Replacements in a minibinder against a Burkholderiales universal stress protein

The target was a universal stress protein from Burkholderiales: MYQRILLAVDGSRSSDLALSQAIIIAKATGAEVKALFVVDDSDVFFEASYFNPKELVDNITAHGRKALDAASARLSEAGVRNSVKLDEKPVAPGRISLTIVTEADAWNADLIVLGTHGRRGVRRLLMGSVSEGVLAKTSKPVLLVRSEVEG

The starting design was a 90-residue minibinder: SEKIMVYLAKQLENLEKAKEILEALGIPFEEKENRIKAKIKDPEEKYSMFIDLKLDEEGKARVEIAAKAEEEAVEKLEELLLKILEKAKQ

In silico complex, binder last:
């Protein structure tokens, strides 16, 4: 049976659906869930010519804290043992998926759960780049979740 | 109401393991050219599942499952996914 589920969280609708599926699985198996938010500052350097870069990173971090707190609250309400981690270290595109896989390996997760589309919500893609990166980098089972309405 | 769509990927040791899993669960499948395909349809059409297994670039088998379910059938879909995952872990 599955014992440790790593859930990637970004506050998007797909991420919320992924959390719902992680709760169902955890309640059926007794698994604990670790919710991980990875700060994606890949656009901060490009946008810094228009905005204060520290303020941009602080806003992303605050969003991540809120998303993790909400996920932990839902997990706890469902009776699922859980922990949270906010990872502030990714510095380039593609590092988000590596960060997820590295954390799954370090924590000995036996299932990775995430939404297929992040905050960008690009309709024409079947999978987001983070999801594709995770699938390419791990042999652990990966469960991707999305709403049909989001395309 | 909103349907969910689920995609699961997991590596298996070989295609024989994949056949053992499908046979143990009573899931009929077609095998052709080192690829296995199965479809599962709910008689009431509240969920469906497509299973596709093939060798990857390193010669290991990889199961890919694409499924969708209406809200009322989500728990049934997840139960089936868990049965597959549990067998694949053995």
């Amino acid at each position: 049976m599955y014992q440790r589920i790593l859930l990637a969280v970004d506050g998007s609708r797909s991420s919320d659906l992924a959390l719902s599926q992680a709760i169902i699985i955890a309640k059926a198996t007794g698994a604990e869930v670790k919710a991980l938010f990875v700060v994606d500052d890949s656009d901060v350097f490009f946008e810094a010519s228009y905005f204060n870069p520290k303020e941009l990173v602080d806003n992303i971090t605050a969003h991540g804290r809120k998303a993790l707190d909400a996920a932990s609250a839902r997990l706890s309400e469902a009776g699922v043992r859980n922990s949270v981690k906010l990872d502030e270290k990714p510095v380039a595109p593609g590092r988000i998926s590596l960060t997820i896989v590295t954390e799954a390996d370090a924590w000995n997760a036996d299932l990775i759960v995430l939404g297929t589309h992040g905050r960008r919500g690009v309709r024409r893609l079947l999978m987001g780049s983070v999801s594709e990166g995770v699938l390419a980098k791990t042999s652990k089972p990966v469960l991707l979740v999305r709403s049909e309405v989001e395309g | 109401s909103e349907k969910i769509m689920v995609y699961l990927a997991k590596q298996l040791e070989n295609l024989e393991k994949a056949k053992e899993i499908l046979e143990a669960l009573g899931i009929p499948f077609e095998e052709k050219e080192n690829r296995i395909k199965a479809k599962i349809k709910d008689p009431e059409e509240k969920y469906s599942m497509f299973i596709d297994l093939k060798l990857d670039e390193e010669g290991k088998a990889r199961v890919e499952i694409a499924a969708k379910a209406e809200e009322e059938a989500v728990e049934k879909l997840e139960e089936l996914l868990l049965k597959i995952l549990e067998k694949a872990k053995q």

All structures and effects on binding were computed, and none was measured in an experiment.

The first design made the replacement L82S in the binder's second helix, where Leu82 rested against the target's helical residues Ile25 and Thr29. With L82S in place, the binder was predicted to hold the target far more loosely. No reliable bound arrangement emerged, probably because small, polar serine could not cover this largely nonpolar patch.

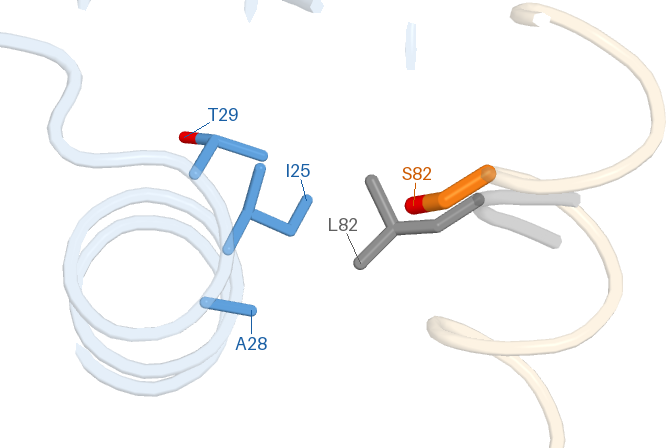
L82S laid onto the earlier pose, with the old side chain gray, the new one orange, and target Ile25, Ala28 and Thr29 blue. Only one of the repeated predictions is pictured each time, with dashes for its possible hydrogen bonds; only those that persist from model to model count as bonds in the text.

K89L changed a lysine in the same helix that touched target Tyr2, hydrogen-bonded to the Met1 backbone and formed a salt bridge with Asp110. The replacement was expected to weaken binding. Leucine lay against Met1 and Tyr2 without either polar interaction, though the contacts alone did not establish the cause.

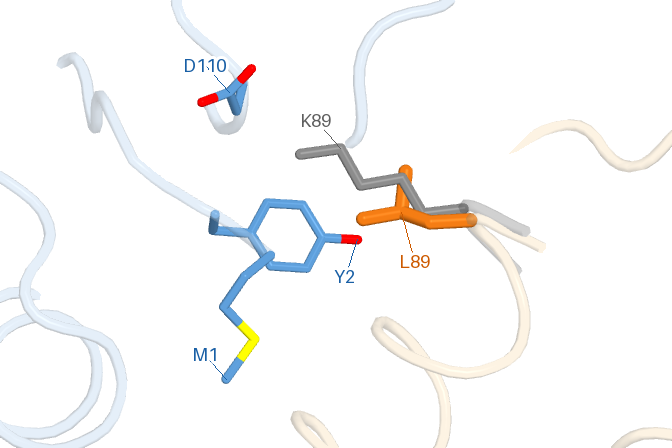
K89L with target Met1, Tyr2 and Asp110.

In the binder's first strand, Leu8 touched target Leu143. The next design considered L8E, which worsened predicted binding greatly. The complex could not be modelled with confidence, plausibly because a charge was costly to bury against leucine.

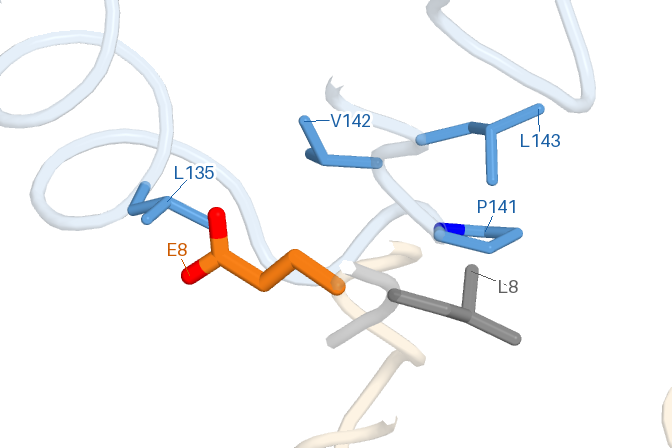
L8E laid onto the earlier pose, with target Leu135, Pro141, Val142 and Leu143.

L82N returned to the binder leucine facing target Ile25 and Thr29. Its computed effect on binding, judged against the running best, still the starting design, was a large reduction. The binder again had no dependable placement. Asparagine is close to leucine in size, so nonpolar character seemed to matter beyond bulk.

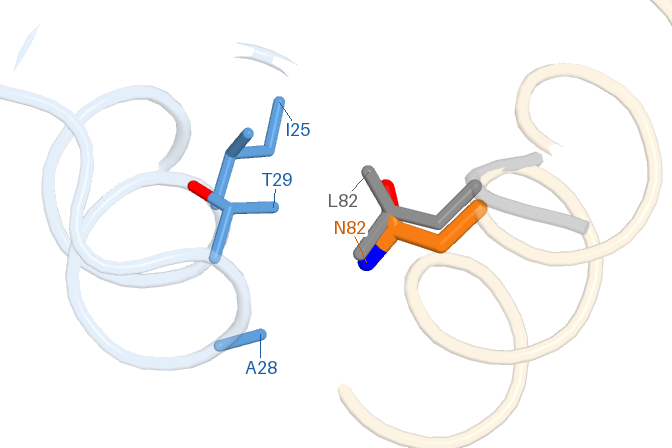
L82N laid onto the earlier pose, with target Ile25, Ala28 and Thr29.

A9F altered a first-strand alanine whose contact was a backbone hydrogen bond with target Val142. Carrying A9F, the binder was improved in predicted binding and became the running best. Phe9 kept that bond and reached target Leu135 and Leu144, probably covering hydrophobic surface beyond the reach of alanine. Binder Tyr7 also gained a hydrogen bond to target Arg146, and binder Lys3 a salt bridge with target Glu150.

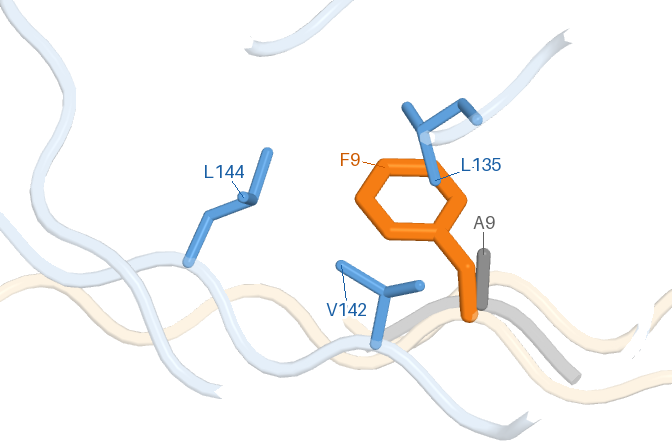
A9F with target Leu135, Val142 and Leu144.

K10F replaced the neighboring binder lysine, which lay against Pro141 in a target loop. The model suggested that it left affinity far higher than before, and it joined A9F in the running best. Phe10 touched the same proline, so the gain may have come from a better match, since aromatic faces stack well on proline rings. Elsewhere, binder Ile4 met target Gln21, binder Lys3 left target Glu150, and binder Lys37 came near the like charge of target Arg123.

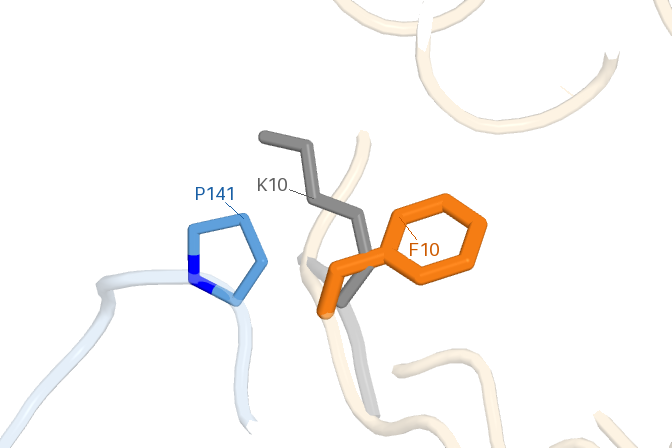
K10F with target Pro141.

L8F put a ring in place of the first-strand leucine beside target Leu143. Once it was introduced, the binder was predicted to bind about as before, and Leu8 stayed. Phe8 spread across target Pro141, Val142 and Leu143, but hydrogen bonds from binder Lys3 and Tyr7 were lost as other contacts formed. The site appeared to need a hydrophobic residue without rewarding a larger one.

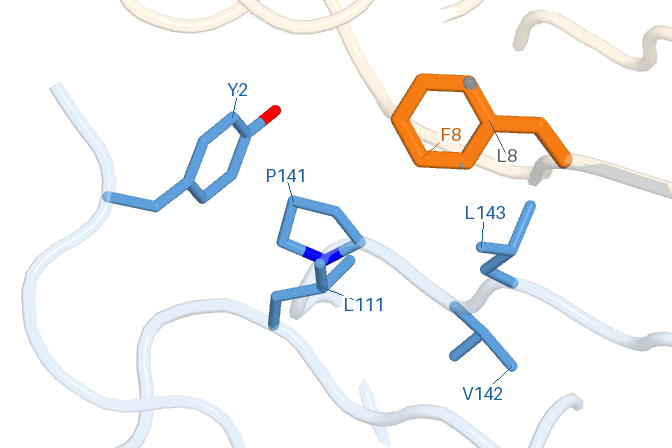
L8F with target Tyr2, Leu111, Pro141, Val142 and Leu143.

L81M changed a second-helix leucine that had no lasting contact with the target. It was expected to leave binding essentially as it was, and was not kept. Methionine only grazed target Leu143, presumably too lightly to matter.

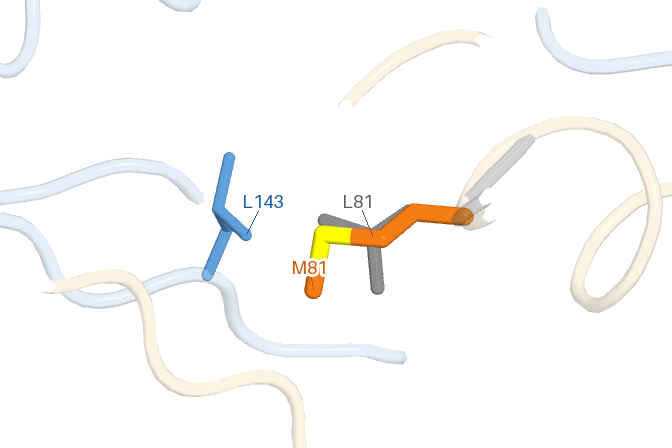
L81M with target Leu143.

Phe50, in the binder's fourth strand, leaned on target Val122 and Arg123. Here the replacement was F50Y, which tended to leave predicted binding alone and was set aside. Tyr50 made no persistent target contact, suggesting that the original packing had contributed little.

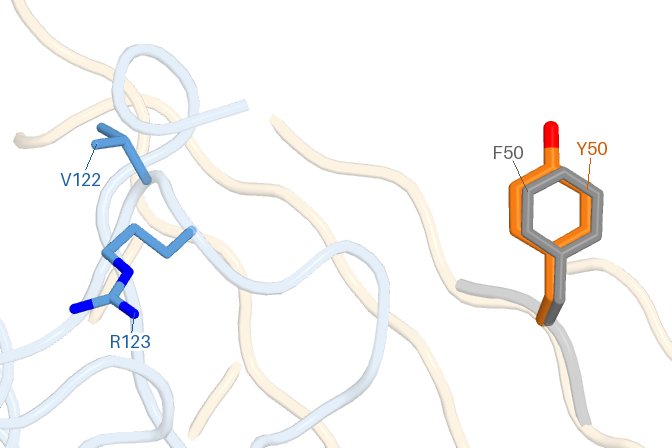
F50Y with target Val122 and Arg123.

A67W enlarged a fifth-strand alanine with no stable target contact. Its effect on modelled binding, judged against the running best, was a reduction. Tryptophan found no steady partner either, while binder Ile4 lost its contact with target Gln21 and binder Tyr7 its hydrogen bond to target Arg146. The bulk may have disturbed the interface indirectly, but no direct contact explained the result.

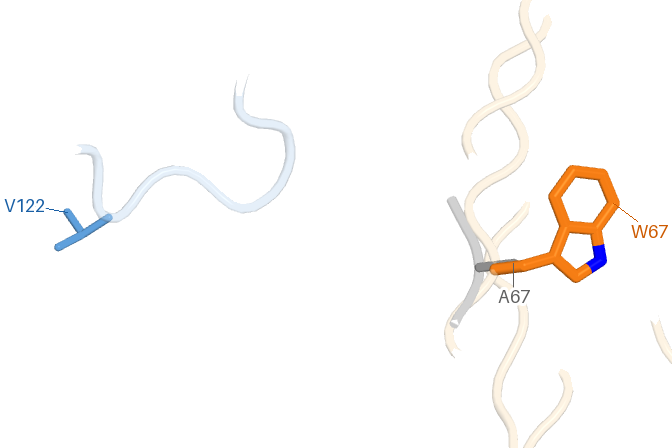
A67W with target Val122.

K89V revisited binder Lys89, which still touched target Tyr2 and paired with Asp110. Carrying K89V, the binder was about unchanged in predicted binding relative to the running best, which kept lysine. Like leucine earlier, valine met target Met1 and Tyr2 and gave up the salt bridge. That bridge therefore seemed dispensable here, and the differing outcomes might have reflected side-chain shape or the intervening replacements in the first strand.

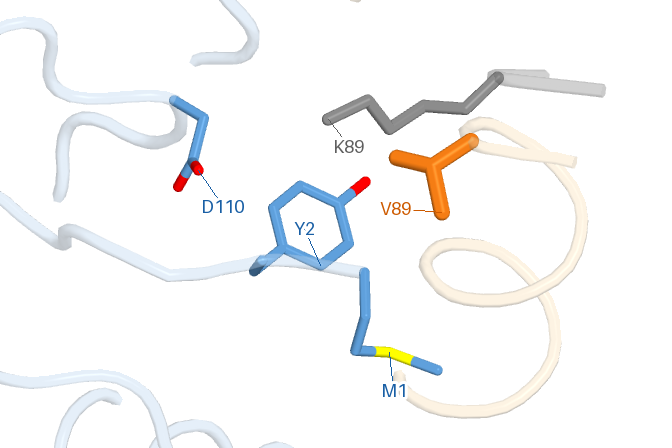
K89V with target Met1, Tyr2 and Asp110.

L82E placed an acid where binder Leu82 met target Ile25 and Thr29. The model put affinity far lower than before. Glutamate only brushed target Ala28 and Thr29. Together with serine and asparagine, it pointed to a need for nonpolar packing at this position.

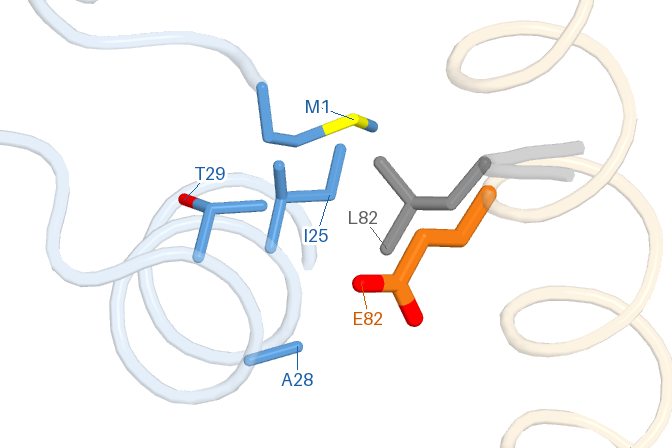
L82E with target Met1, Ile25, Ala28 and Thr29.

K39L changed a third-strand lysine that did not consistently reach the target. With this replacement made, the binder was computed to bind much as before, and Lys39 stayed. Leucine also lacked a steady contact, so its hydrophobic surface probably had nothing to bury against.

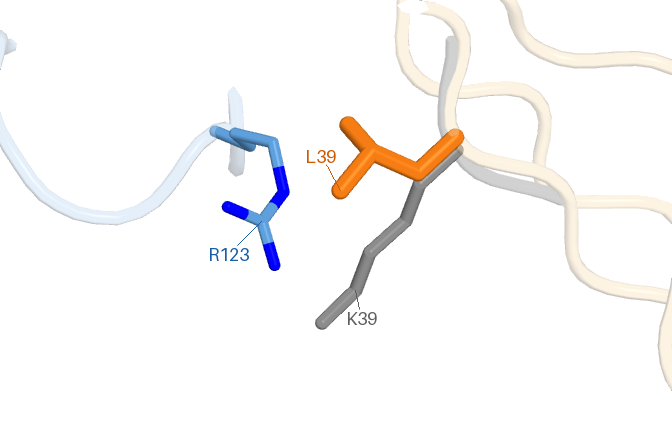
K39L with target Arg123.

F10Y added a hydroxyl to the binder ring resting on target Pro141. It was expected to leave binding about the same, and Phe10 was retained. Tyr10 kept the proline contact, consistent with the aromatic ring being the useful feature.

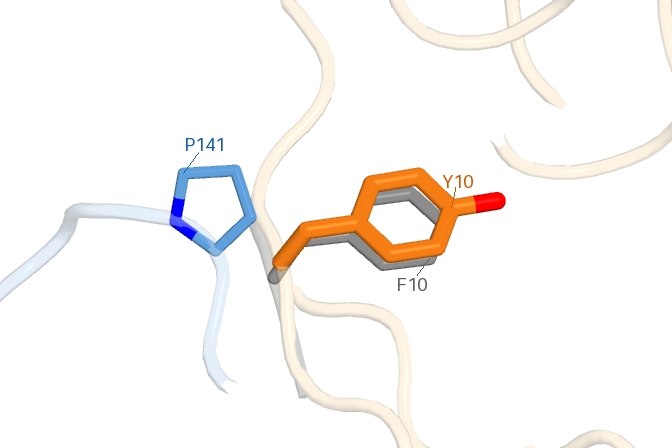
F10Y with target Pro141.

Glu78, in the binder's second helix, lay against Gln21 and Ile24 of a target helix. The next design considered E78M, which improved predicted binding and was carried into the running best. Met78 kept both contacts and added target Ile25, and its flexible, uncharged chain likely suited the isoleucines better than a carboxylate had. Binder Phe9 also reached target Met127, and binder Tyr7 met target Thr116.

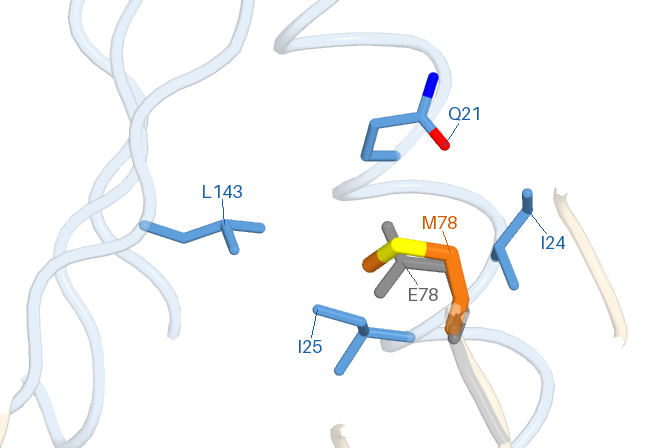
E78M with target Gln21, Ile24, Ile25 and Leu143.

E2L replaced a binder loop glutamate that formed a salt bridge with target Arg13, hydrogen-bonded to Ser147 and touched Val149. Its computed effect against the running best was roughly neutral, and Glu2 stayed. Leucine made only glancing contact with Ser147. The lost polar interactions may have been worth little near the chain end, where water can compete for them.

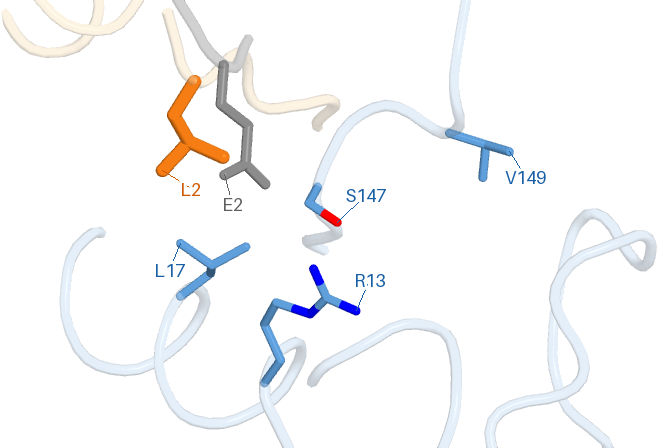
E2L with target Arg13, Leu17, Ser147 and Val149.

The best design overall combined A9F, K10F and E78M. It had a confidently modelled interface and was predicted to bind far better than the starting design.

Its sequence was: SEKIMVYLFFQLENLEKAKEILEALGIPFEEKENRIKAKIKDPEEKYSMFIDLKLDEEGKARVEIAAKAEEEAVEKLMELLLKILEKAKQ

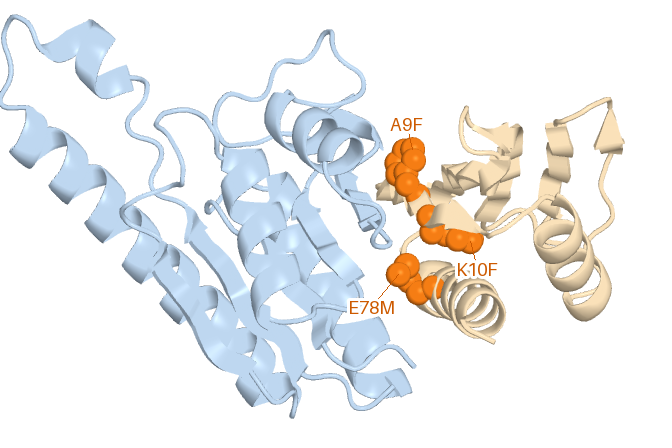
The whole final complex, with the target pale blue, the binder pale orange, and the A9F, K10F and E78M side chains as orange spheres.

The predictions favored a binder whose first strand paired with the target's, through backbone hydrogen bonds from binder positions 5, 7 and 9 to target Arg146, Leu144 and Val142. Along that strand, they favored leucine or phenylalanine at position 8 against target Leu143, phenylalanine over alanine at 9 against target Leu135 and Leu144, and phenylalanine or tyrosine at 10 against target Pro141. On the second helix, they favored methionine at 78 and leucine at 82, facing the target helix that bears Ile24, Ile25 and Thr29.

Replacements at binder positions 2, 39, 50 and 81 offered no predicted gain, and position 89 accepted lysine or valine, although leucine fared worse in the starting design. The predictions argued against tryptophan at 67 and, most strongly, against an acid at 8 or a polar or charged side chain at 82.